# Editing a minibinder against a frog catechol O-methyltransferase

A tyrosine on a loop marked one end of the site, and from there a strand ran alongside a largely hydrophobic helix face. The target was catechol O-methyltransferase from Neobatrachia, possibly just one domain of it. Every structure and binding effect here was computed, and none was measured.

Target sequence: MGGEKEKRILEFVKQNAVRGDPQSVVDHIDKYCSQKEWAMHVGDEKGLILDKVLKETDPSLVLELGTYCGYSAVRIARLLKPNVRLITIEMNPNNAAVAREMIEFAGLKDKVYSI

Starting binder: ETLRTVVFIIIDENGDTVRFTIQFDPSKNHLIIFIKADSDDEDGPLDALEEVFEVIAEFLESLDEDDKHFDYYRRLLEALLRVLEEFEEERRRR

Co-folded model of the target and the binder:
Amino acid sequence: MGGEKEKRILEFVKQNAVRGDPQSVVDHIDKYCSQKEWAMHVGDEKGLILDKVLKETDPSLVLELGTYCGYSAVRIARLLKPNVRLITIEMNPNNAAVAREMIEFAGLKDKVYSI
Amino acid sequence: ETLRTVVFIIIDENGDTVRFTIQFDPSKNHLIIFIKADSDDEDGPLDALEEVFEVIAEFLESLDEDDKHFDYYRRLLEALLRVLEEFEEERRRR
């Protein structure tokens, strides 16, 4: 319930994606989710919408409530302008721990404030 | 389930326009707020954070109280308030 799926996604990324490469992380999360047939598949379709909204809004700051495994956090942060930050808040400590590792693996620790 | 988007445009305390684009999935506890401040001021994005509480409160008022995600978002707003207080305290020390 809390964090098992997120942990499995993180382990797949750590084993298969390129550390420090956010696009590799996004691609491998999308791959994992499409291959495992999740009922709540949020992969590339919602990711493409997110990329479009990010581009259209050209934000000064982004706030996320509900970090989960960090997929959207990595996806957003990789496209932010240099001085723009993401604040992401996760109440579940297991998910928060997974997301922090995901964001660090992607090399985005300095762009994302994970709470 | 289909992602939904709501936009709020407000005038901040400096008279500048701030645009909040809220994207959410009604089937899960996940909400993303894209904040665009019109100001050239480096503090513009931080000033926008001061308005976020009111924007999210208005957004929550637009939801059915029976919505299964209502309490989750409310608790996250409380956590955000603590973050905002820390940012305001940091600004005063400058």

This 94-residue minibinder paired its third strand with the target strand running from Ser60 to Leu65, while its two helices rested on the neighboring sheet. Each step edited the current lead, the best binder up to that point.

## 1. Leu31, Phe34 and Ile56

Introduced into the binder, threonine in place of Leu31, methionine in place of Phe34 and valine in place of Ile56 compromised the predicted affinity. Thr31 kept its backbone pairing with target Leu65, and Ile56 had only grazed the target. On the third strand, Phe34 had lain against target Leu50, Val53, Leu54, Thr57, Pro59 and Val62. Methionine lost Leu50 and Pro59, so poorer filling of this hollow was a plausible cause.

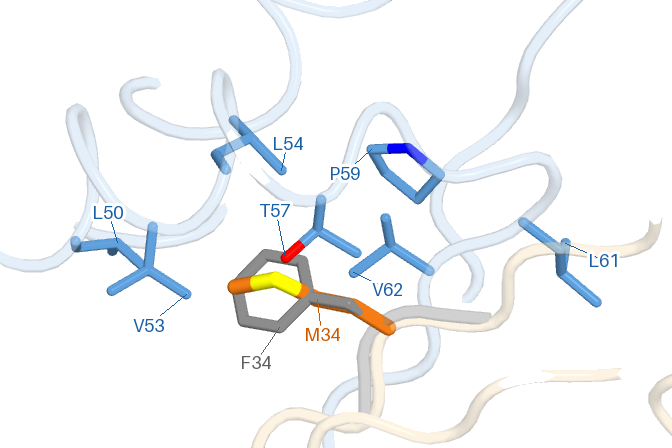
Methionine in place of Phe34 near target Leu50, Val53, Leu54 and Pro59, with the old side chain gray, the new one orange and target residues blue. Dashes in these pictures mark polar contacts in a single prediction; some don't hold up in repeat predictions, and the text doesn't count them.

## 2. Leu3, Ile35 and Ile56

Given aspartate in place of Leu3, tyrosine in place of Ile35 and valine in place of Ile56, the variant was expected to fall short of the current lead. Asp3 traded packing on target Lys46 and Ile49 for a salt bridge to that lysine. Tyr35 preserved the strand pairing, but binder His30 lost its hydrogen bond to target Ser72. No single edit could be blamed.

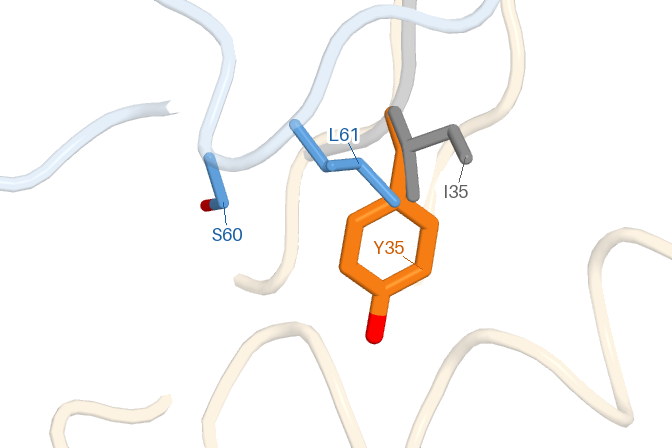
Tyrosine in place of Ile35, beside target Ser60 and Leu61.

## 3. Leu3

Tyrosine in place of Leu3 was modeled next, and it appeared to leave binding unaffected. The ring stayed against target Lys46 and touched Leu50 instead of Ile49, apparently an even exchange for this loop position. The starting design remained the current lead.

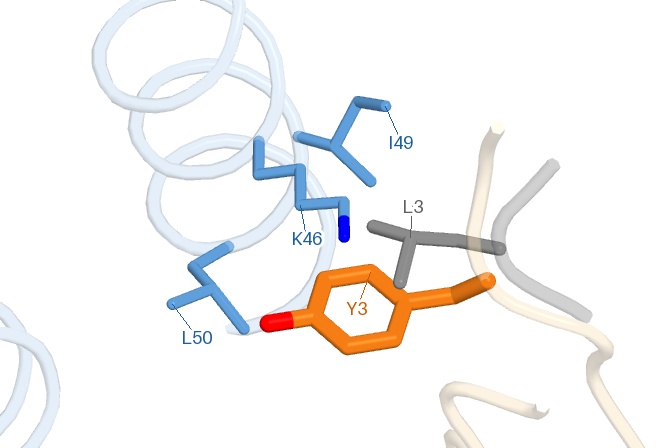
Tyrosine in place of Leu3, with target Lys46, Ile49 and Leu50.

## 4. Ile33, Phe34 and Leu49

We looked at asparagine in place of Ile33, tyrosine in place of Phe34 and isoleucine in place of Leu49, and the prediction was reduced binding. The binder docked differently, and all three positions lost steady contact, including the pairing of residue 33 with target Leu63. Polar groups are costly to bury, which may have disfavored the original arrangement.

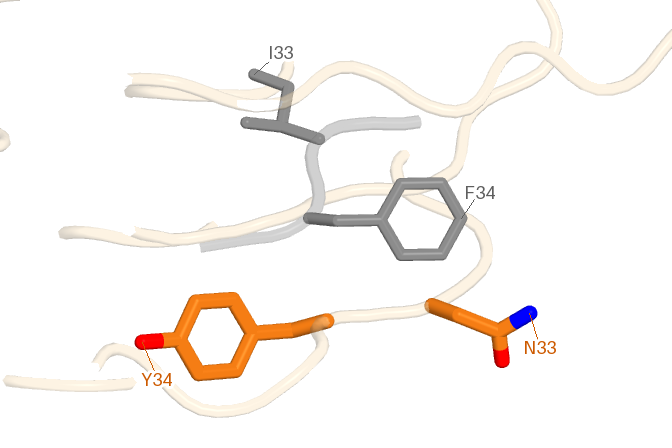
Tyrosine in place of Phe34 and asparagine in place of Ile33, with the old binder laid onto the new pose.

## 5. Phe34, Glu78 and Leu80

With methionine in place of Phe34, aspartate in place of Glu78 and isoleucine in place of Leu80, the computed affinity declined. Met34 again missed target Leu50 and Pro59. In the second helix, position 78 made no lasting contact either way, while Ile80 gave up leucine's hold on target Leu63 and Ile89. Either packing loss could have been responsible.

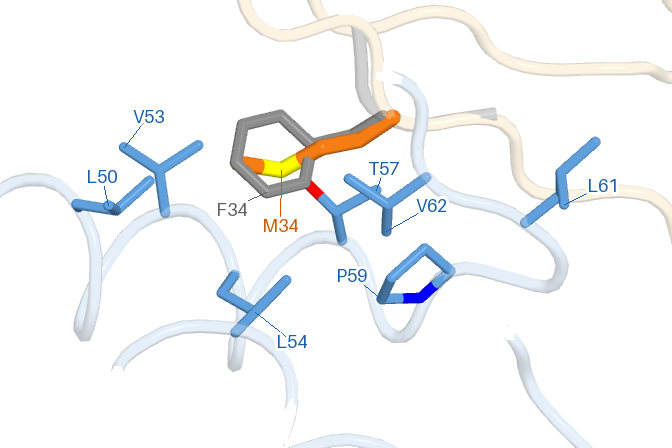
Methionine in place of Phe34, among target Leu50, Val53, Leu54, Thr57 and Pro59.

## 6. Ala37

Given phenylalanine in place of Ala37, the variant was expected to equal the current lead. At the end of the paired strand, it kept the backbone hydrogen bond to target Ser60 and added packing there. Binder Pro45 lost its own contact with that serine, perhaps canceling the gain. The edit was not kept.

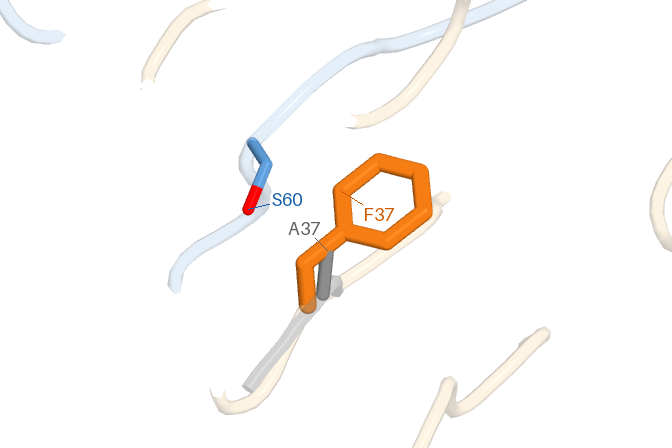
Phenylalanine in place of Ala37, next to target Ser60.

## 7. Gln23, Lys28 and His30

Modeling leucine in place of Gln23, threonine in place of Lys28 and glutamine in place of His30 suggested enhanced binding. On the second strand, Leu23 settled against target Leu50, which glutamine had only brushed. In the loop, Thr28 removed a positive charge near target Lys46, packed against target Tyr68 and hydrogen-bonded to it through the backbone. Gln30 kept histidine's hydrogen bonds to target Glu64, Ser72 and the Gly66 backbone, and added one to Lys46.

An amide both donates and accepts hydrogen bonds, which probably suited this polar corner. The edits could not be credited separately, and all three entered the current lead.

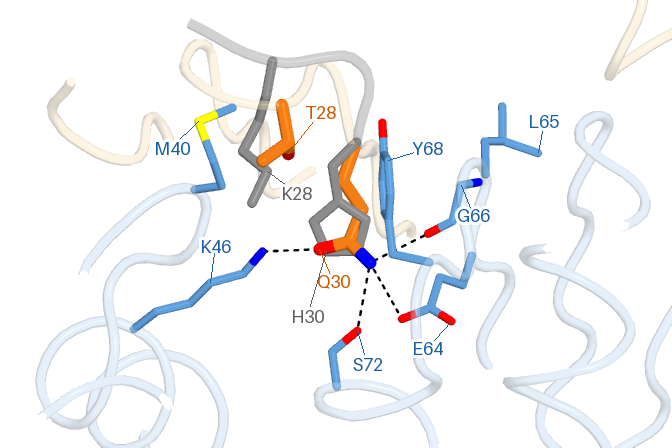
Glutamine in place of His30 and threonine in place of Lys28, with target Lys46, Glu64, Gly66, Tyr68 and Ser72.

## 8. Asn29, Arg75 and Phe87

For isoleucine in place of Asn29, leucine in place of Arg75 and valine in place of Phe87, the predicted call was weaker binding. Ile29 gained a backbone hydrogen bond to target Tyr68. However, the shorter side chains at 75 and 87 no longer reached target Met91 and Tyr113, respectively, suggesting that the second helix had loosened its grip.

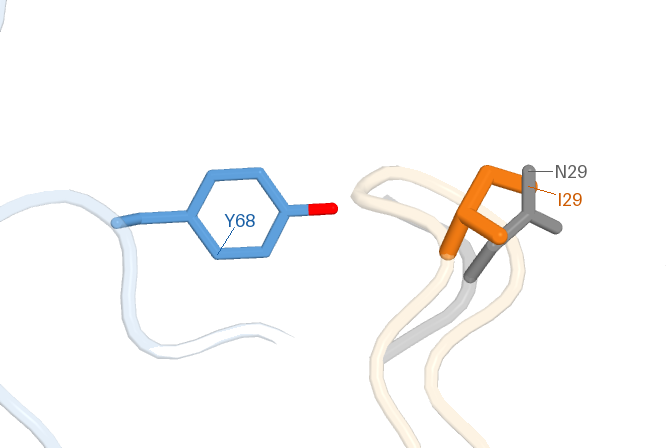
Isoleucine in place of Asn29, near target Tyr68.

## 9. Glu1

Introduced alone, asparagine in place of Glu1 improved the predicted affinity. Neither residue at the binder's tip touched the target steadily, so the contacts did not explain the result. Removing a negative charge might have helped, but that was conjecture. Asn1 joined the current lead.

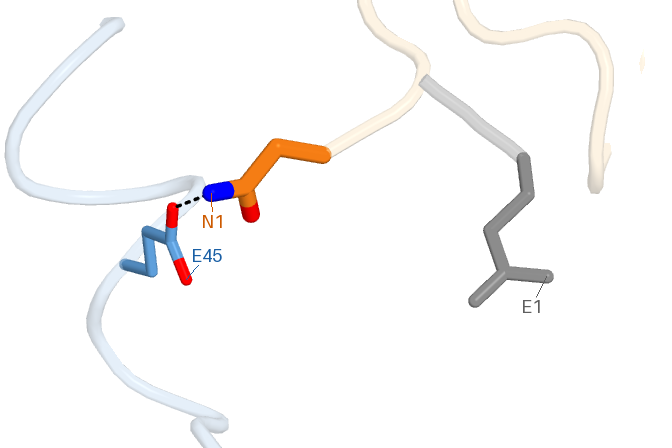
Asparagine in place of Glu1, with target Glu45 and the old binder laid onto the new pose.

## 10. Asn29, Lys36 and Glu86

Given glycine in place of Asn29, valine in place of Lys36 and arginine in place of Glu86, the variant was expected to trail the current lead. Lys36 had formed a salt bridge with target Asp58 and a hydrogen bond to its backbone, whereas valine only rested on target Thr57. Gly29 scarcely met the target, and Arg86 made no steady contact. The lost salt bridge was one suspect, and glycine's flexibility another.

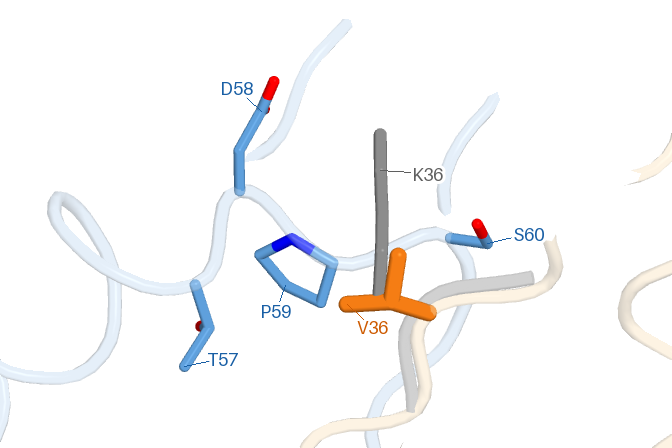
Valine in place of Lys36, beside target Thr57, Asp58 and Pro59.

## 11. Lys36, Ile56 and Glu61

The next model had valine in place of Lys36, valine in place of Ile56 and arginine in place of Glu61, and binding appeared unchanged. The salt bridge to target Asp58 vanished again, and neither first-helix edit made steady contact. Unless those edits compensated, the bridge was dispensable, shifting suspicion in step 10 toward Gly29 or Arg86. The current lead stood.

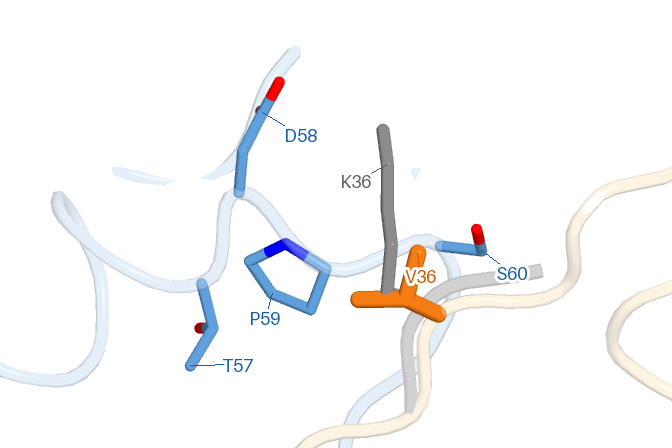
Valine in place of Lys36, with target residues Thr57 through Ser60.

## 12. Leu76

We turned to glycine in place of Leu76, and binding was predicted to fall. From the second helix, leucine had covered target Leu65, Ile89, Glu90 and Met91, a patch that glycine hardly reached. This single edit implied that side-chain bulk mattered here, although glycine may also have destabilized the helix.

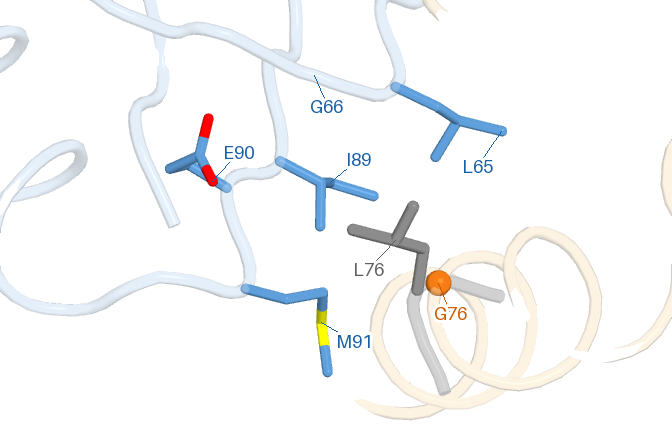
Glycine in place of Leu76, facing target Leu65, Ile89, Glu90 and Met91.

## 13. Thr28, Ile33 and Leu77

With isoleucine in place of Thr28, glutamate in place of Ile33 and aspartate in place of Leu77, the modeled affinity was severely compromised. The binder adopted another pose, and positions 28 and 33 lost their hold on target Tyr68 and Leu63. Acids at 33 and 77, where hydrophobic residues had faced target leucines, were a likely cause. As in step 4, a polar residue at 33 accompanied a changed pose.

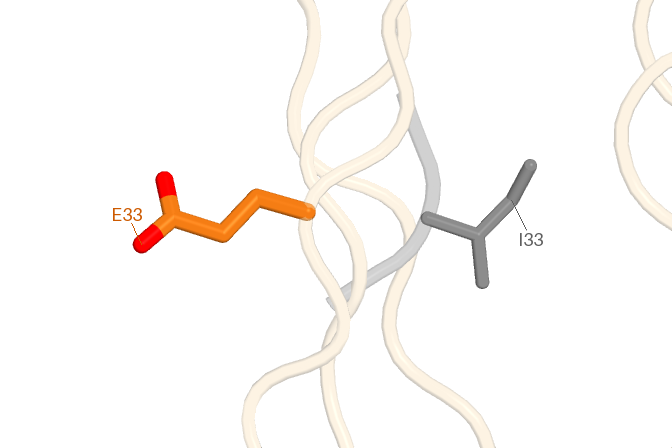
Glutamate in place of Ile33, with the old binder laid onto the new pose.

## 14. Leu49

Given phenylalanine in place of Leu49, the variant was expected to bind less well than the current lead. Leucine had reached from the first helix to target Leu61, but the ring found no stable contact. Shape seemed to matter here beyond hydrophobicity.

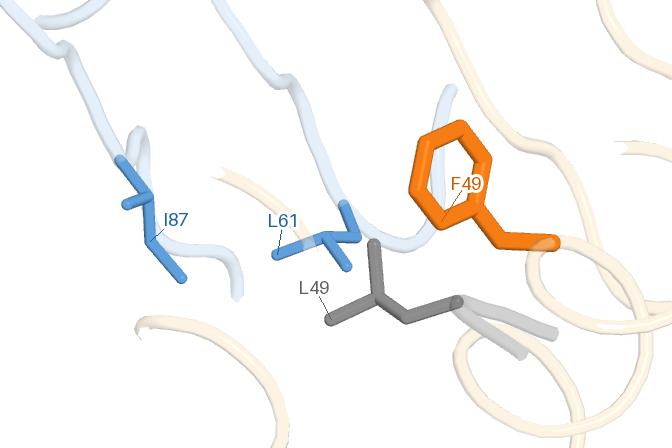
Phenylalanine in place of Leu49, near target Leu61 and Ile87.

## 15. Phe34, Leu49 and Arg75

Tryptophan in place of Phe34, phenylalanine in place of Leu49 and serine in place of Arg75 were modeled together and appeared to impair binding. Trp34 still occupied the hollow, gaining target Leu50 but losing target Ile76. Phe49 touched target Leu63 instead of Leu61, and Ser75 lost target Met91. Since Phe49 had been unfavorable alone, tryptophan's own effect remained uncertain.

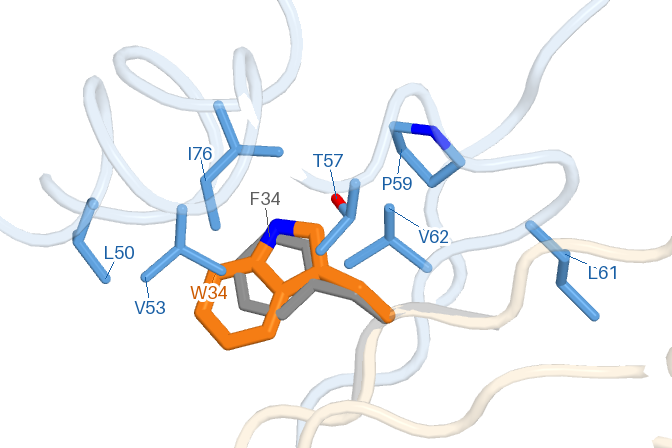
Tryptophan in place of Phe34, among target Leu50, Val53, Pro59, Val62 and Ile76.

## 16. Ile32, Phe34 and Pro45

For alanine in place of Ile32, valine in place of Phe34 and glutamine in place of Pro45, the prediction was far weaker binding. Ala32 lost packing on target Glu64 and Ile76, and Val34 no longer reached target Val53 or Ile76. Gln45 exchanged packing on target Ser60 and Leu61 for hydrogen bonds to the backbone of target Ser60 and Asn83. Shrinking neighboring side chains on one face of the strand probably left the hydrophobic core of the interface underfilled.

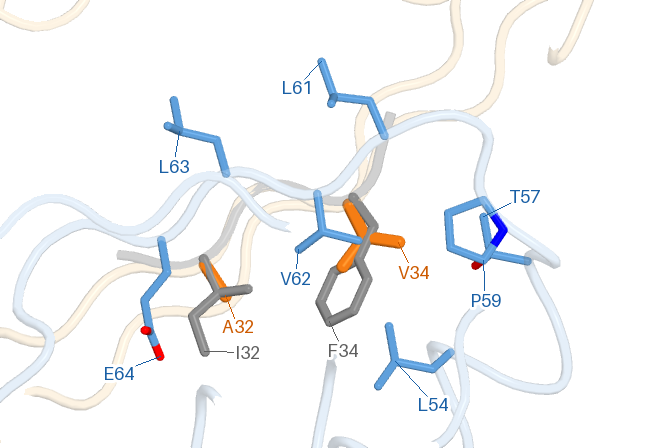
Valine in place of Phe34 and alanine in place of Ile32, with target Leu54, Thr57, Val62 and Glu64.

## What the predictions favor

The best design came from step 9 and carried Asn1, Leu23, Thr28 and Gln30. It was predicted to bind far better than the start, with a confidently modeled interface.

Final binder: NTLRTVVFIIIDENGDTVRFTILFDPSTNQLIIFIKADSDDEDGPLDALEEVFEVIAEFLESLDEDDKHFDYYRRLLEALLRVLEEFEEERRRR

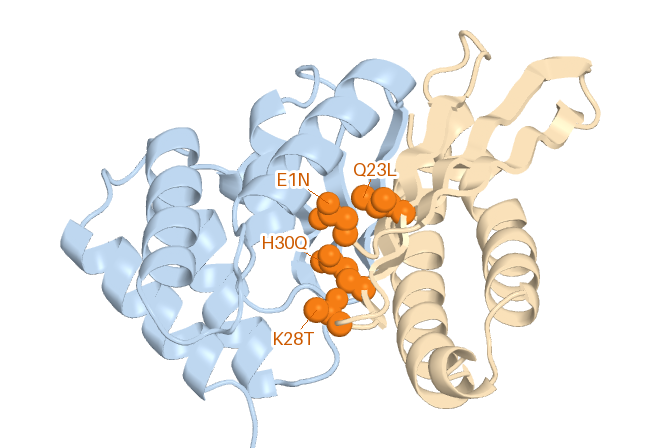
The final complex, with the target pale blue, the binder pale orange and side chains that differ from the start as orange spheres.

The predictions favored a binder strand paired with target Ser60 through Leu65 and hydrophobic from positions 31 to 35. Binder Phe34 made the broadest contact, and no variant replacing it matched the current lead, though it was never edited alone. Single edits supported leucine at binder positions 49 and 76 and asparagine at 1, while positions 3 and 37 tolerated aromatic rings.

Near target Lys46, Glu64 and Tyr68, the models favored uncharged polar residues at binder positions 28 and 30, together with leucine at 23 against target Leu50. They disfavored combinations that made binder position 33 polar, shrank 32 and 34, or shortened the second-helix side chains resting on the target's sheet.